# An antibody Fv against a MerR family transcriptional regulator

The surface covered by this antibody Fv lay on a MerR family transcriptional regulator from Bacteroidota, whose sequence here may represent a single domain. It comprised two helical stretches and neighbouring loop residues, mixing acidic, polar and hydrophobic side chains.

Target sequence: MSVSEKEETKKLFFTISEVSEMFELNASTLRFWEKEFELLKPSKNKKGNRTFTQKDIDYISKIVELVKQKGFTIQGAKEQLKKGGTGTQTLSNTAEVIAKLHSIKNKLIDLKDKI

Starting Fv: VH: QVQLTESGPGLVAPSQSLSITCTVSGFSLTDHFIHWVRQPPGKGLEWLVVILSDGNTRYNSALKSRLSISKDNSKSQVFLKMNSLQTDDTAMYYCARSGLDSYWGQGTTLTVSS VL: DIELTQSPATLSVTPGDSVSLSCRASQSIFYFLHWYQQKSHESPRLLIKYASSLESGIPSRFSGSGSGTDFTLSINSVETEDFGMYFCQQSYSSPRTFGGGTKLEIK

Structure prediction before any mutation:
């Protein structure tokens, strides 16, 4: 039984352009996140071009969720992902950051109401 | 105020070529992707092509031999060309900015008829 | 190409009802699924991005859920302005594809 070519050529690697399209992010943003997030380390091929695996894409999706959907700063997202993404936190620094952000958010809401 | 506006010829004869322009305002083409999508009357949406912020392109493979896309960042314009038009190319043609903060033009109707 | 199958094709409801619209992908697209609304003679309007993220300016009665192959758009307490067509669209791989749509109509 020959294995169908439609099953055996599952795409394993993605270019930076493909990843940019998936997330609608500029390649410059992806390169910046590569520098900021230690676990985002796509390999480079023989020509020096970045190649992303599904694991890299999954990690980027977690960054997108934290930064774009939940409003974390880059630093806050780094701290969350360093804990392994379980959602459980030791809260000393995180609680202080959240309290400061909440205070800033309330001040911004007050300012917005003055429009 | 982000705006996209399509302009095109409206009516074209079969076998001729189409050129549609998307003029954008409120943002830079160097920072965003522009998609072209068409919708035949009473039918669903068909993705045609994207031009990325850096100028790289991706085409619908079924239409690639007849499509080309380019842009002029300084004029804030994106150009779609389609060759060898047939009557089933009759549709509303939209340009749109990316899915993260999606903005669509109002569309321009293309009718391909003798 | 990744095929998106929307169901039902038509959903007839009374304002105030809560509804769910389904989109099924022919292979896993993780969360790279977006929901659009299109009213008669208008351009599509993005409602939900990345399966569950509500677009700015969209009422909170809209929500999205799902991952992998099965996705749901939910509308809690349908309002009269919600009637129209709903499309899902995937951005996981090229070419981008749309579902065939679900018509939400007044009963």
């Amino acid at each position: 039984m020959s294995v169908s070519e439609k099953e055996e050529t599952k795409k394993l690697f993605f270019t930076i352009s493909e990843v940019s399209e998936m997330f609608e992010l500029n390649a410059s943003t992806l390169r910046f996140w590569e520098k900021e997030f230690e676990l985002l380390k796509p390999s480079k091929n023989k020509k020096g071009n970045r190649t992303f695996t599904q694991k890299d894409i999954d990690y980027i999706s977690k960054i997108v969720e934290l930064v774009k959907q939940k409003g974390f700063t880059i630093q806050g997202a780094k701290e969350q992902l360093k804990k392994g993404g379980t959602g459980t936190q030791t809260l000393s620094n995180t609680a202080e950051v959240i309290a400061k952000l909440h205070s800033i958010k309330n001040k911004l809401i007050d300012l917005k109401d003055k429009i | 105020q982000v705006q996209l506006t399509e302009s095109g010829p409206g009516l074209v004869a079969p076998s001729q070529s189409l050129s549609i322009t998307c003029t954008v305002s409120g943002f830079s083409l160097t920072d965003h992707f522009i998609h072209w999508v068409r919708q035949p009357p009473g039918k669903g949406l068909e993705w045609l092509v994207v031009i990325l912020s850096d100028g790289n392109t991706r085409y619908n493979s079924a239409l690639k031999s007849r499509l080309s896309i380019s842009k002029d960042n300084s004029k804030s314009q994106v150009f779609l060309k389609m060759n060898s038009l047939q009557t089933d190319d009759t549709a509303m043609y939209y340009c749109a900015r990316s899915g993260l903060d999606s903005y669509w033009g109002q569309g321009t109707t293309l009718t391909v008829s003798s | 190409d990744i095929e998106l199958t929307q169901s039902p094709a038509t959903l007839s409801v009374t304002p105030g009802d809560s509804v769910s619209l389904s989109c099924r992908a022919s292979q896993s697209i993780f969360y790279f699924l977006h929901w659009y609304q299109q009213k008669s003679h208008e351009s599509p309007r993005l409602l939900i991005k990345y399966a569950s993220s509500l677009e700015s300016g969209i009422p909170s009665r809209f929500s999205g859920s799902g991952s992998g192959t099965d996705f749901t758009l939910s509308i809690n307490s349908v309002e009269t302005e919600d009637f129209g067509m709903y499309f899902c669209q995937q951005s996981y791989s090229s070419p981008r594809t749309f579902g065939g749509g679900t018509k939400l109509e007044i009963k």

In the starting complex, the heavy chain faced the target from Ser17 to Asn26. The light chain shared that stretch around Met22 and Phe23 and reached the target helix bearing Gln54, Ile57 and Ser61. Residues are numbered sequentially along each chain, not by an antibody convention.

All structures were predicted, and all changes in binding were computed from them rather than measured. Each candidate was made from the best design so far and compared with it.

## 1. Light-chain R96I

Light-chain Arg96 formed salt bridges with target Glu21 and Glu24 and a hydrogen bond to the Glu21 backbone. With isoleucine in its place, predicted binding was essentially unchanged, and the starting design was retained. Ile96 made no consistent target contact, which suggests that the arginine's charge pairs gave little net benefit, perhaps because charged groups must shed water to meet.

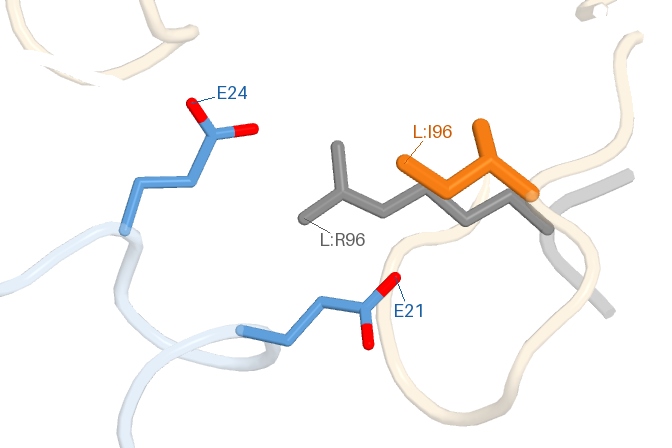
Light-chain R96I near target Glu21 and Glu24, with the old side chain in gray, the new one in orange and target residues in blue. The close-ups each come from a single predicted structure, whose polar contacts are dashed; the description keeps to bonds found in a majority of the models.

## 2. Heavy-chain F33K

Lysine replaced heavy-chain Phe33, whose ring rested against target Ser20, Glu24 and Leu25. Predicted affinity fell. The model could not place this candidate reliably, so its contacts were uncertain. A flexible, charged side chain probably could not substitute for the ring's broad face, even beside a glutamate.

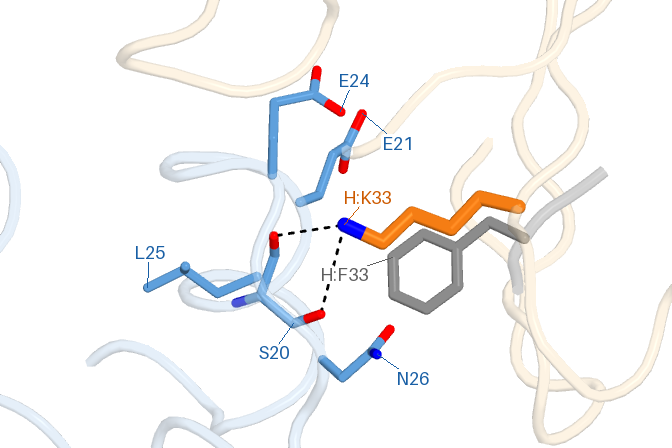
Heavy-chain F33K with target Ser20, Glu21, Glu24, Leu25 and Asn26.

## 3. Light-chain R96H

Light-chain Arg96, the partner of target Glu21 and Glu24, was next changed to histidine. The candidate scored about level with the starting design and was not adopted. His96 only grazed Glu21, and the Fv settled differently on the target. Again the salt bridges appeared dispensable.

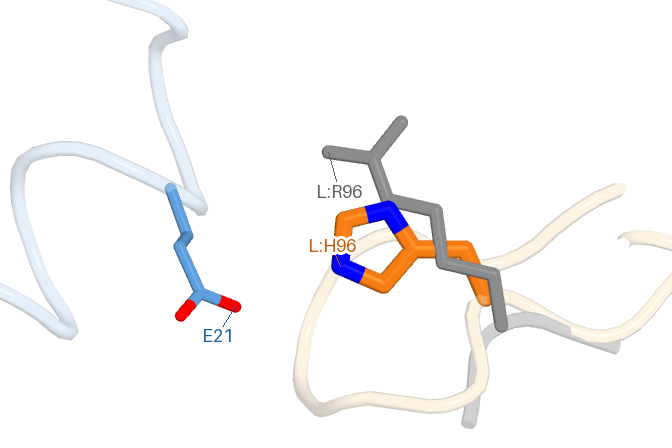
Light-chain R96H beside target Glu21, with the old binder overlaid on the new pose.

## 4. Heavy-chain S98L

Heavy-chain Ser98, in CDR-H3, lay against target Glu24 and was mutated to leucine. Predicted affinity rose, making this the best design so far. Leu98 itself had little contact with Glu24, but the backbone of heavy-chain Thr30 gained a hydrogen bond to target Asn26, and light-chain Arg96 settled against target Glu21. The benefit may have been indirect, arising from how the loops were seated.

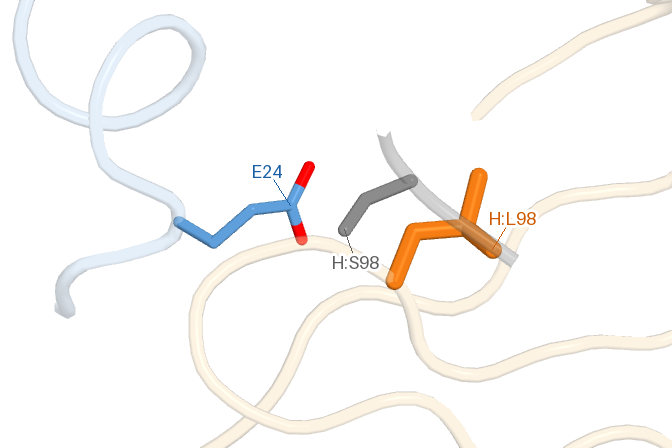
Heavy-chain S98L beside target Glu24.

## 5. Light-chain S91F

Phenylalanine replaced light-chain Ser91, a CDR-L3 residue hydrogen-bonded to the backbone of target Met22. By the model, this candidate was less likely to bind. The ring only skimmed Met22, while light-chain Arg96 lost its salt bridge and packing with target Glu21, and light-chain Ser53 its hydrogen bond to target Gln69. Added bulk and the missing hydroxyl were both plausible causes.

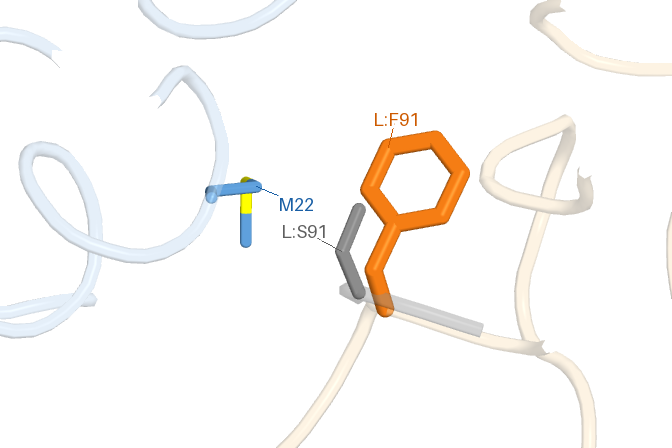
Light-chain S91F beside target Met22.

## 6. Light-chain S91Y

The same light-chain serine, bonded to the target's Met22 backbone, became tyrosine. Predicted binding was reduced. Tyr91 hardly met Met22, and the Fv moved, gaining contacts with target Glu24 and Val64 but losing hydrogen bonds to target Ser61 and Gln69. A hydroxyl at the far end of a ring apparently could not do the work of one on a short side chain.

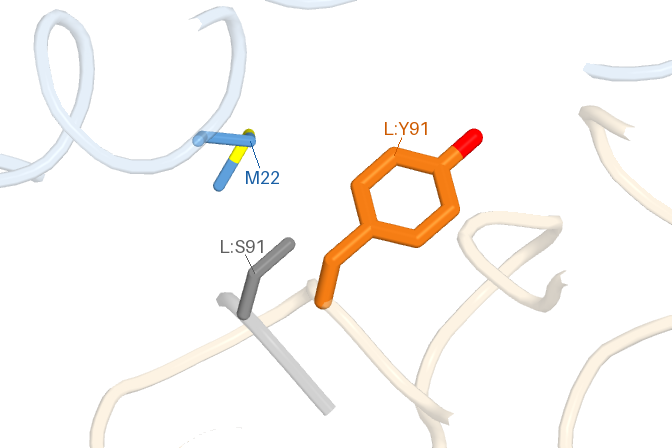
Light-chain S91Y beside target Met22.

## 7. Heavy-chain F33L/S53R

This pair altered heavy-chain Phe33, then touching target Ser20, Glu21, Glu24 and Leu25, and heavy-chain Ser53, hydrogen-bonded to target Asn26. The candidate scored far below the best design so far. Leu33 kept only Glu21, Arg53 bonded to Ser20 instead of Asn26, and heavy-chain Thr30 also let go of Asn26. Lost ring packing and lost hydrogen bonds may both have mattered, but their effects could not be separated.

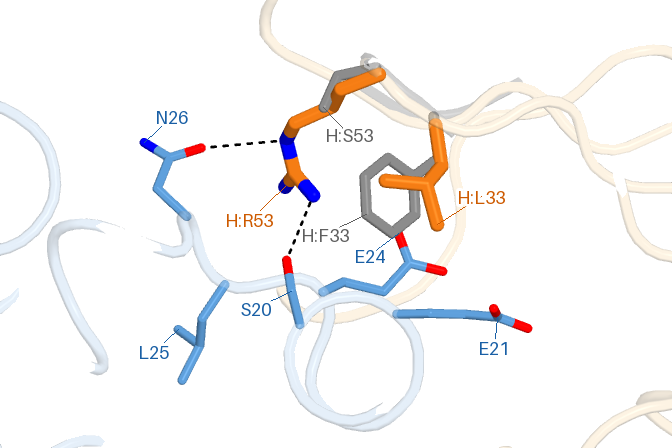
Heavy-chain F33L/S53R with target Ser20, Glu21, Glu24, Leu25 and Asn26, the old binder overlaid on the new pose.

## 8. Heavy-chain F33G/V50Y

Glycine replaced heavy-chain Phe33 at the target patch around Ser20 and Leu25, and tyrosine replaced heavy-chain Val50, which scarcely reached target Glu21. Predicted affinity fell steeply. Tyr50 lay against Glu21 and hydrogen-bonded to it, but Gly33 made only a faint contact with target Glu24. The Fv moved, and light-chain Ser91 lost its bond to target Met22. A ring at another position did not appear to compensate for the one removed.

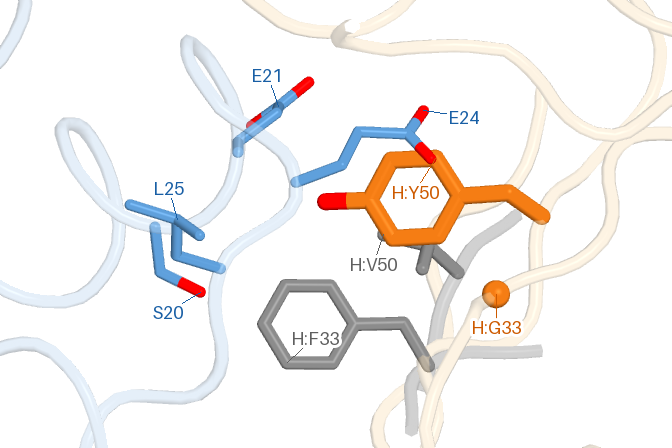
Heavy-chain F33G/V50Y with target Ser20, Glu21, Glu24 and Leu25.

## 9. Light-chain Y31F

Light-chain Tyr31, in CDR-L1, leaned on target Ser61 and hydrogen-bonded to it and to Asp58. When mutation to phenylalanine removed the hydroxyl, predicted binding improved, and the change was carried forward alongside heavy-chain S98L. Phe31 nestled against target Phe23, Ile57 and Ser61, although light-chain Arg96 lost its salt bridge to target Glu21. With no hydroxyl to satisfy, the ring was probably freer to cover this largely hydrophobic patch.

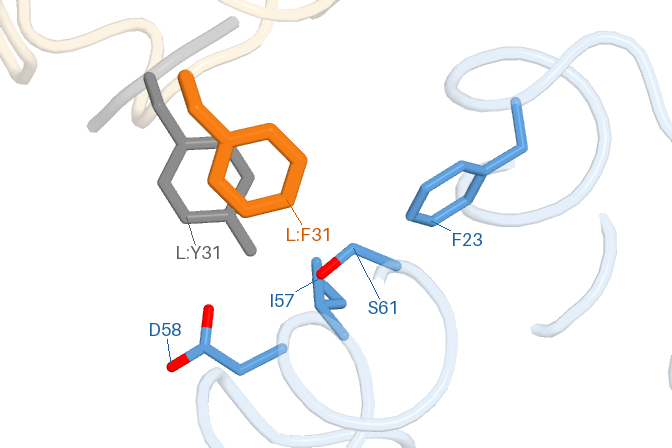
Light-chain Y31F among target Phe23, Ile57, Asp58 and Ser61.

## 10. Heavy-chain L100F/light-chain F30Q

Heavy-chain Leu100, touching target Lys68, became phenylalanine, while light-chain Phe30, touching target Phe14 and Gln54, became glutamine. The candidate scored above the best design so far and replaced it. In a shifted complex, Phe100 spread across target Val64, Lys68 and Gln69, Gln30 hydrogen-bonded to Gln54, and light-chain Lys49 lost its contact with Gln69. The gain could have come from wider coverage of the helix, the pairing of amides, or both.

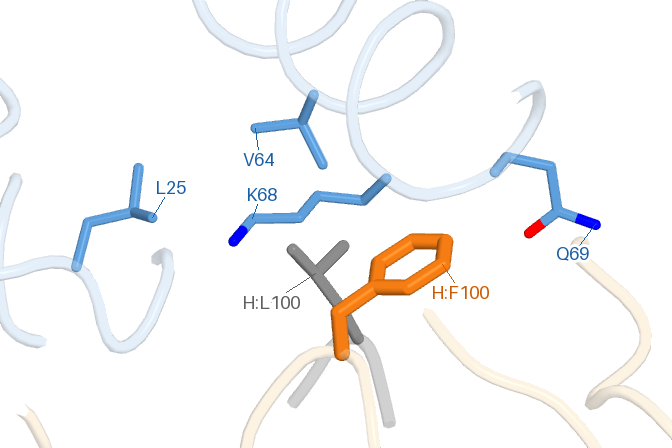
Heavy-chain L100F with target Leu25, Val64, Lys68 and Gln69.

## 11. Heavy-chain F33I

Isoleucine replaced heavy-chain Phe33, which lay over target Ser20, Glu24 and Leu25. Predicted binding was greatly reduced. Ile33 merely brushed target Ser20 and Glu21, and in the repositioned Fv, heavy-chain Ser53 and Arg58 lost their hydrogen bonds to target Asn26 and Ser17, respectively. This single mutation suggested that hydrophobicity was insufficient here and that the ring's size and flatness mattered.

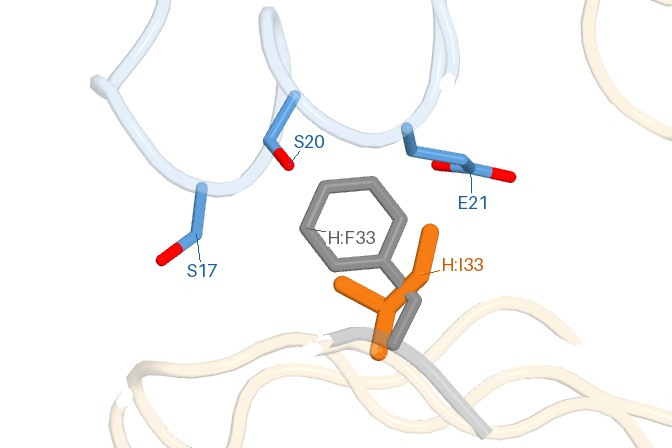
Heavy-chain F33I with target Ser17, Ser20 and Glu21, the old binder overlaid on the new pose.

## 12. Heavy-chain F100L/light-chain Y92H

Heavy-chain Phe100, covering target Val64, Lys68 and Gln69, returned to leucine, and light-chain Tyr92, against target Phe14 and Met22, became histidine. The model judged the pair less likely to bind. Leu100 traded Gln69 for target Leu25, and His92 kept Met22 but lost Phe14. Heavy-chain Arg58 also lost contacts with target Ser17 and Glu21. Either smaller side chain might have loosened the fit.

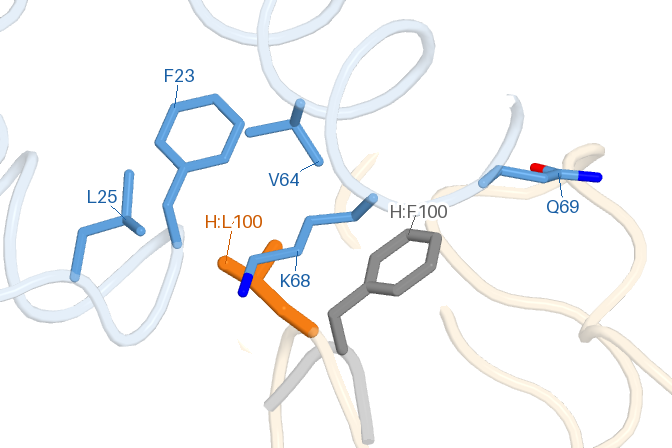
Heavy-chain F100L with target Phe23, Leu25, Val64, Lys68 and Gln69.

## 13. Heavy-chain L52Y/light-chain Y92F

Tyrosine replaced heavy-chain Leu52 beside target Glu21, and phenylalanine replaced light-chain Tyr92 beside target Phe14 and Met22. Predicted affinity dropped. Phe92 preserved the old ring's contacts, whereas Tyr52 made only glancing ones with target Ser17, Ser20 and Glu21. Light-chain Ser91 also lost its bond to Met22. A poor fit of Tyr52 was plausible, though a role for the Tyr92 hydroxyl could not be excluded.

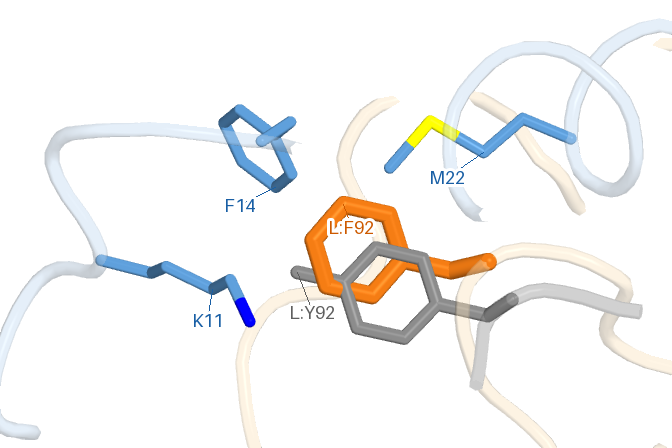
Light-chain Y92F with target Lys11, Phe14 and Met22.

## 14. Heavy-chain F100S/light-chain F32M

Heavy-chain Phe100, on target Val64, Lys68 and Gln69, became serine, and light-chain Phe32, on target Met22, Phe23 and Ile57, became methionine. This candidate was far less likely to bind, by the model. Ser100 scarcely reached Lys68, and Met32 held only Phe23. The Fv moved, gaining heavy-chain packing at target Ser17 and Glu21 while light-chain Gln30 and Phe31 lost contacts. Removing both rings probably left too little hydrophobic surface buried, with the share of each unresolved.

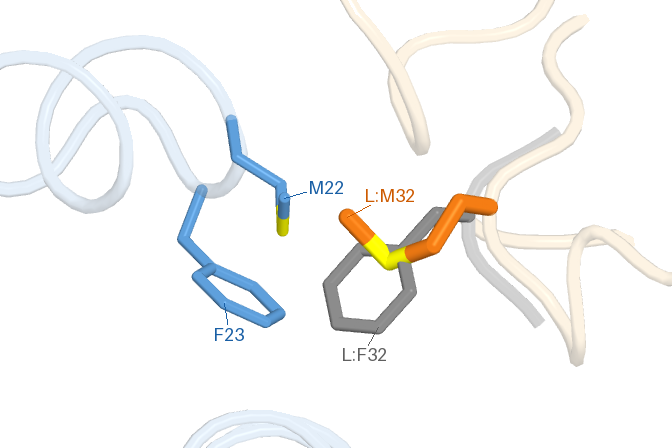
Light-chain F32M with target Met22 and Phe23, the old binder overlaid on the new pose.

## 15. Heavy-chain R58H

Heavy-chain Arg58, in CDR-H2, hydrogen-bonded to target Ser17 and lay along target Glu21 in a salt bridge. On mutation to histidine, predicted affinity fell sharply. His58 still touched Glu21 and hydrogen-bonded to it, but the salt bridge and Ser17 bond were gone, and in the altered complex light-chain Tyr50 lost its hold on target Phe23. The shorter, mostly neutral histidine probably lacked the necessary reach and charge.

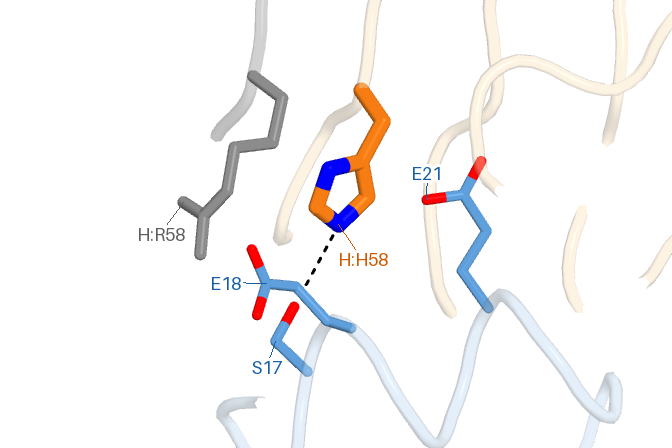
Heavy-chain R58H with target Ser17, Glu18 and Glu21.

## 16. Heavy-chain S53A/light-chain F32L

Alanine replaced heavy-chain Ser53, the hydrogen-bond partner of target Asn26, and leucine replaced light-chain Phe32, which met target Met22, Phe23 and Ile57. The pair scored below the best design so far. Ala53 could not form the bond, and Leu32 retained Met22 and Phe23 but fell short of Ile57. Either loss could have explained the result.

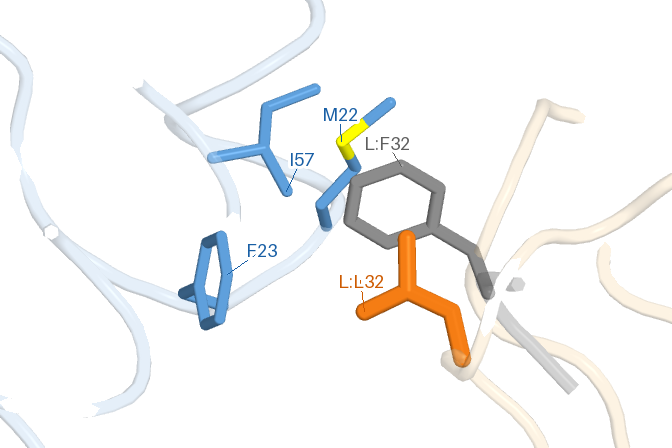
Light-chain F32L with target Met22, Phe23 and Ile57.

## 17. Light-chain Y92L

Light-chain Tyr92, spanning target Phe14 and Met22, was mutated to leucine. Predicted binding was reduced. Leu92 touched only Met22, and light-chain Tyr50 and Ser91 lost their hydrogen bonds to the target backbone. Since histidine had also missed Phe14 while phenylalanine had reached it, a six-membered ring seemed best suited to bridge this gap.

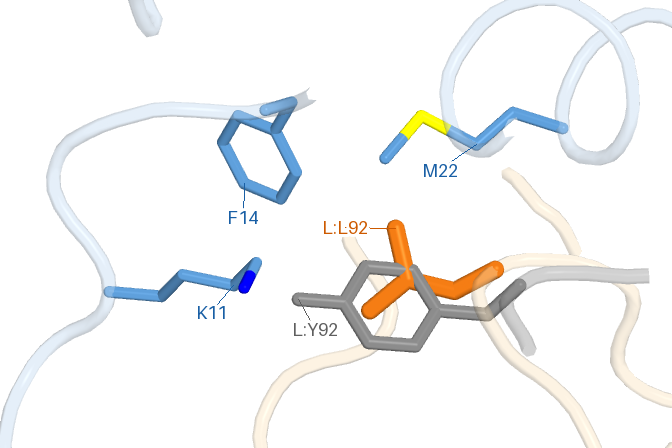
Light-chain Y92L with target Lys11, Phe14 and Met22.

## The resulting design

Candidate 10 was the best overall, carrying heavy-chain S98L/L100F and light-chain F30Q/Y31F. It scored far above the starting design, and its interface was predicted with confidence.

Final Fv: VH: QVQLTESGPGLVAPSQSLSITCTVSGFSLTDHFIHWVRQPPGKGLEWLVVILSDGNTRYNSALKSRLSISKDNSKSQVFLKMNSLQTDDTAMYYCARLGFDSYWGQGTTLTVSS VL: DIELTQSPATLSVTPGDSVSLSCRASQSIQFFLHWYQQKSHESPRLLIKYASSLESGIPSRFSGSGSGTDFTLSINSVETEDFGMYFCQQSYSSPRTFGGGTKLEIK

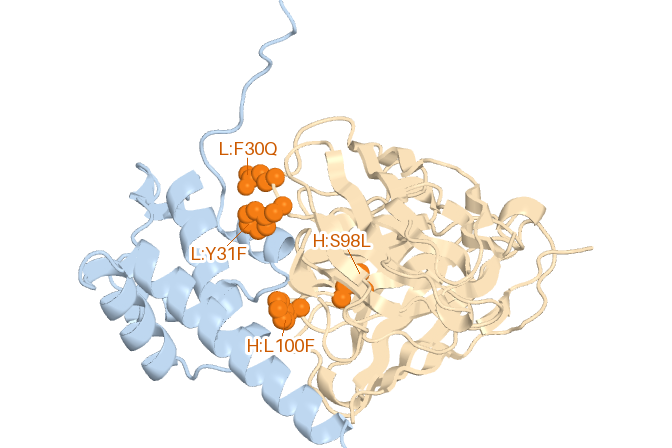
The whole final complex, with the target in pale blue, the binder in pale orange and side chains that differ from the start as orange spheres.

## What the target asked of a binder

The predictions favored aromatic rings across the interface. The clearest case was heavy-chain Phe33 over target Ser20, Glu24 and Leu25, where every candidate lacking the ring fared worse. Light-chain position 31 preferred phenylalanine to tyrosine near target Phe23, and light-chain position 92 preferred tyrosine to leucine across target Phe14 and Met22. Paired mutations gave less direct support to light-chain Phe32 on target Met22, Phe23 and Ile57, and to heavy-chain Phe100 on target Val64, Lys68 and Gln69. Leucine was favored over serine at heavy-chain position 98 despite little direct contact.

Among polar residues, the model favored a long, positive heavy-chain Arg58 at target Ser17 and Glu21, and a small light-chain Ser91 at the backbone of target Met22. Heavy-chain Ser53 and light-chain Gln30 supplied hydrogen bonds to target Asn26 and Gln54, though neither was tested alone. Not every salt bridge counted, as light-chain Arg96 was replaceable in the starting design. By these predictions, the changes to avoid were exchanging the central rings for smaller or more flexible side chains, putting a bulky ring at light-chain position 91, and giving up the reach and charge of heavy-chain Arg58.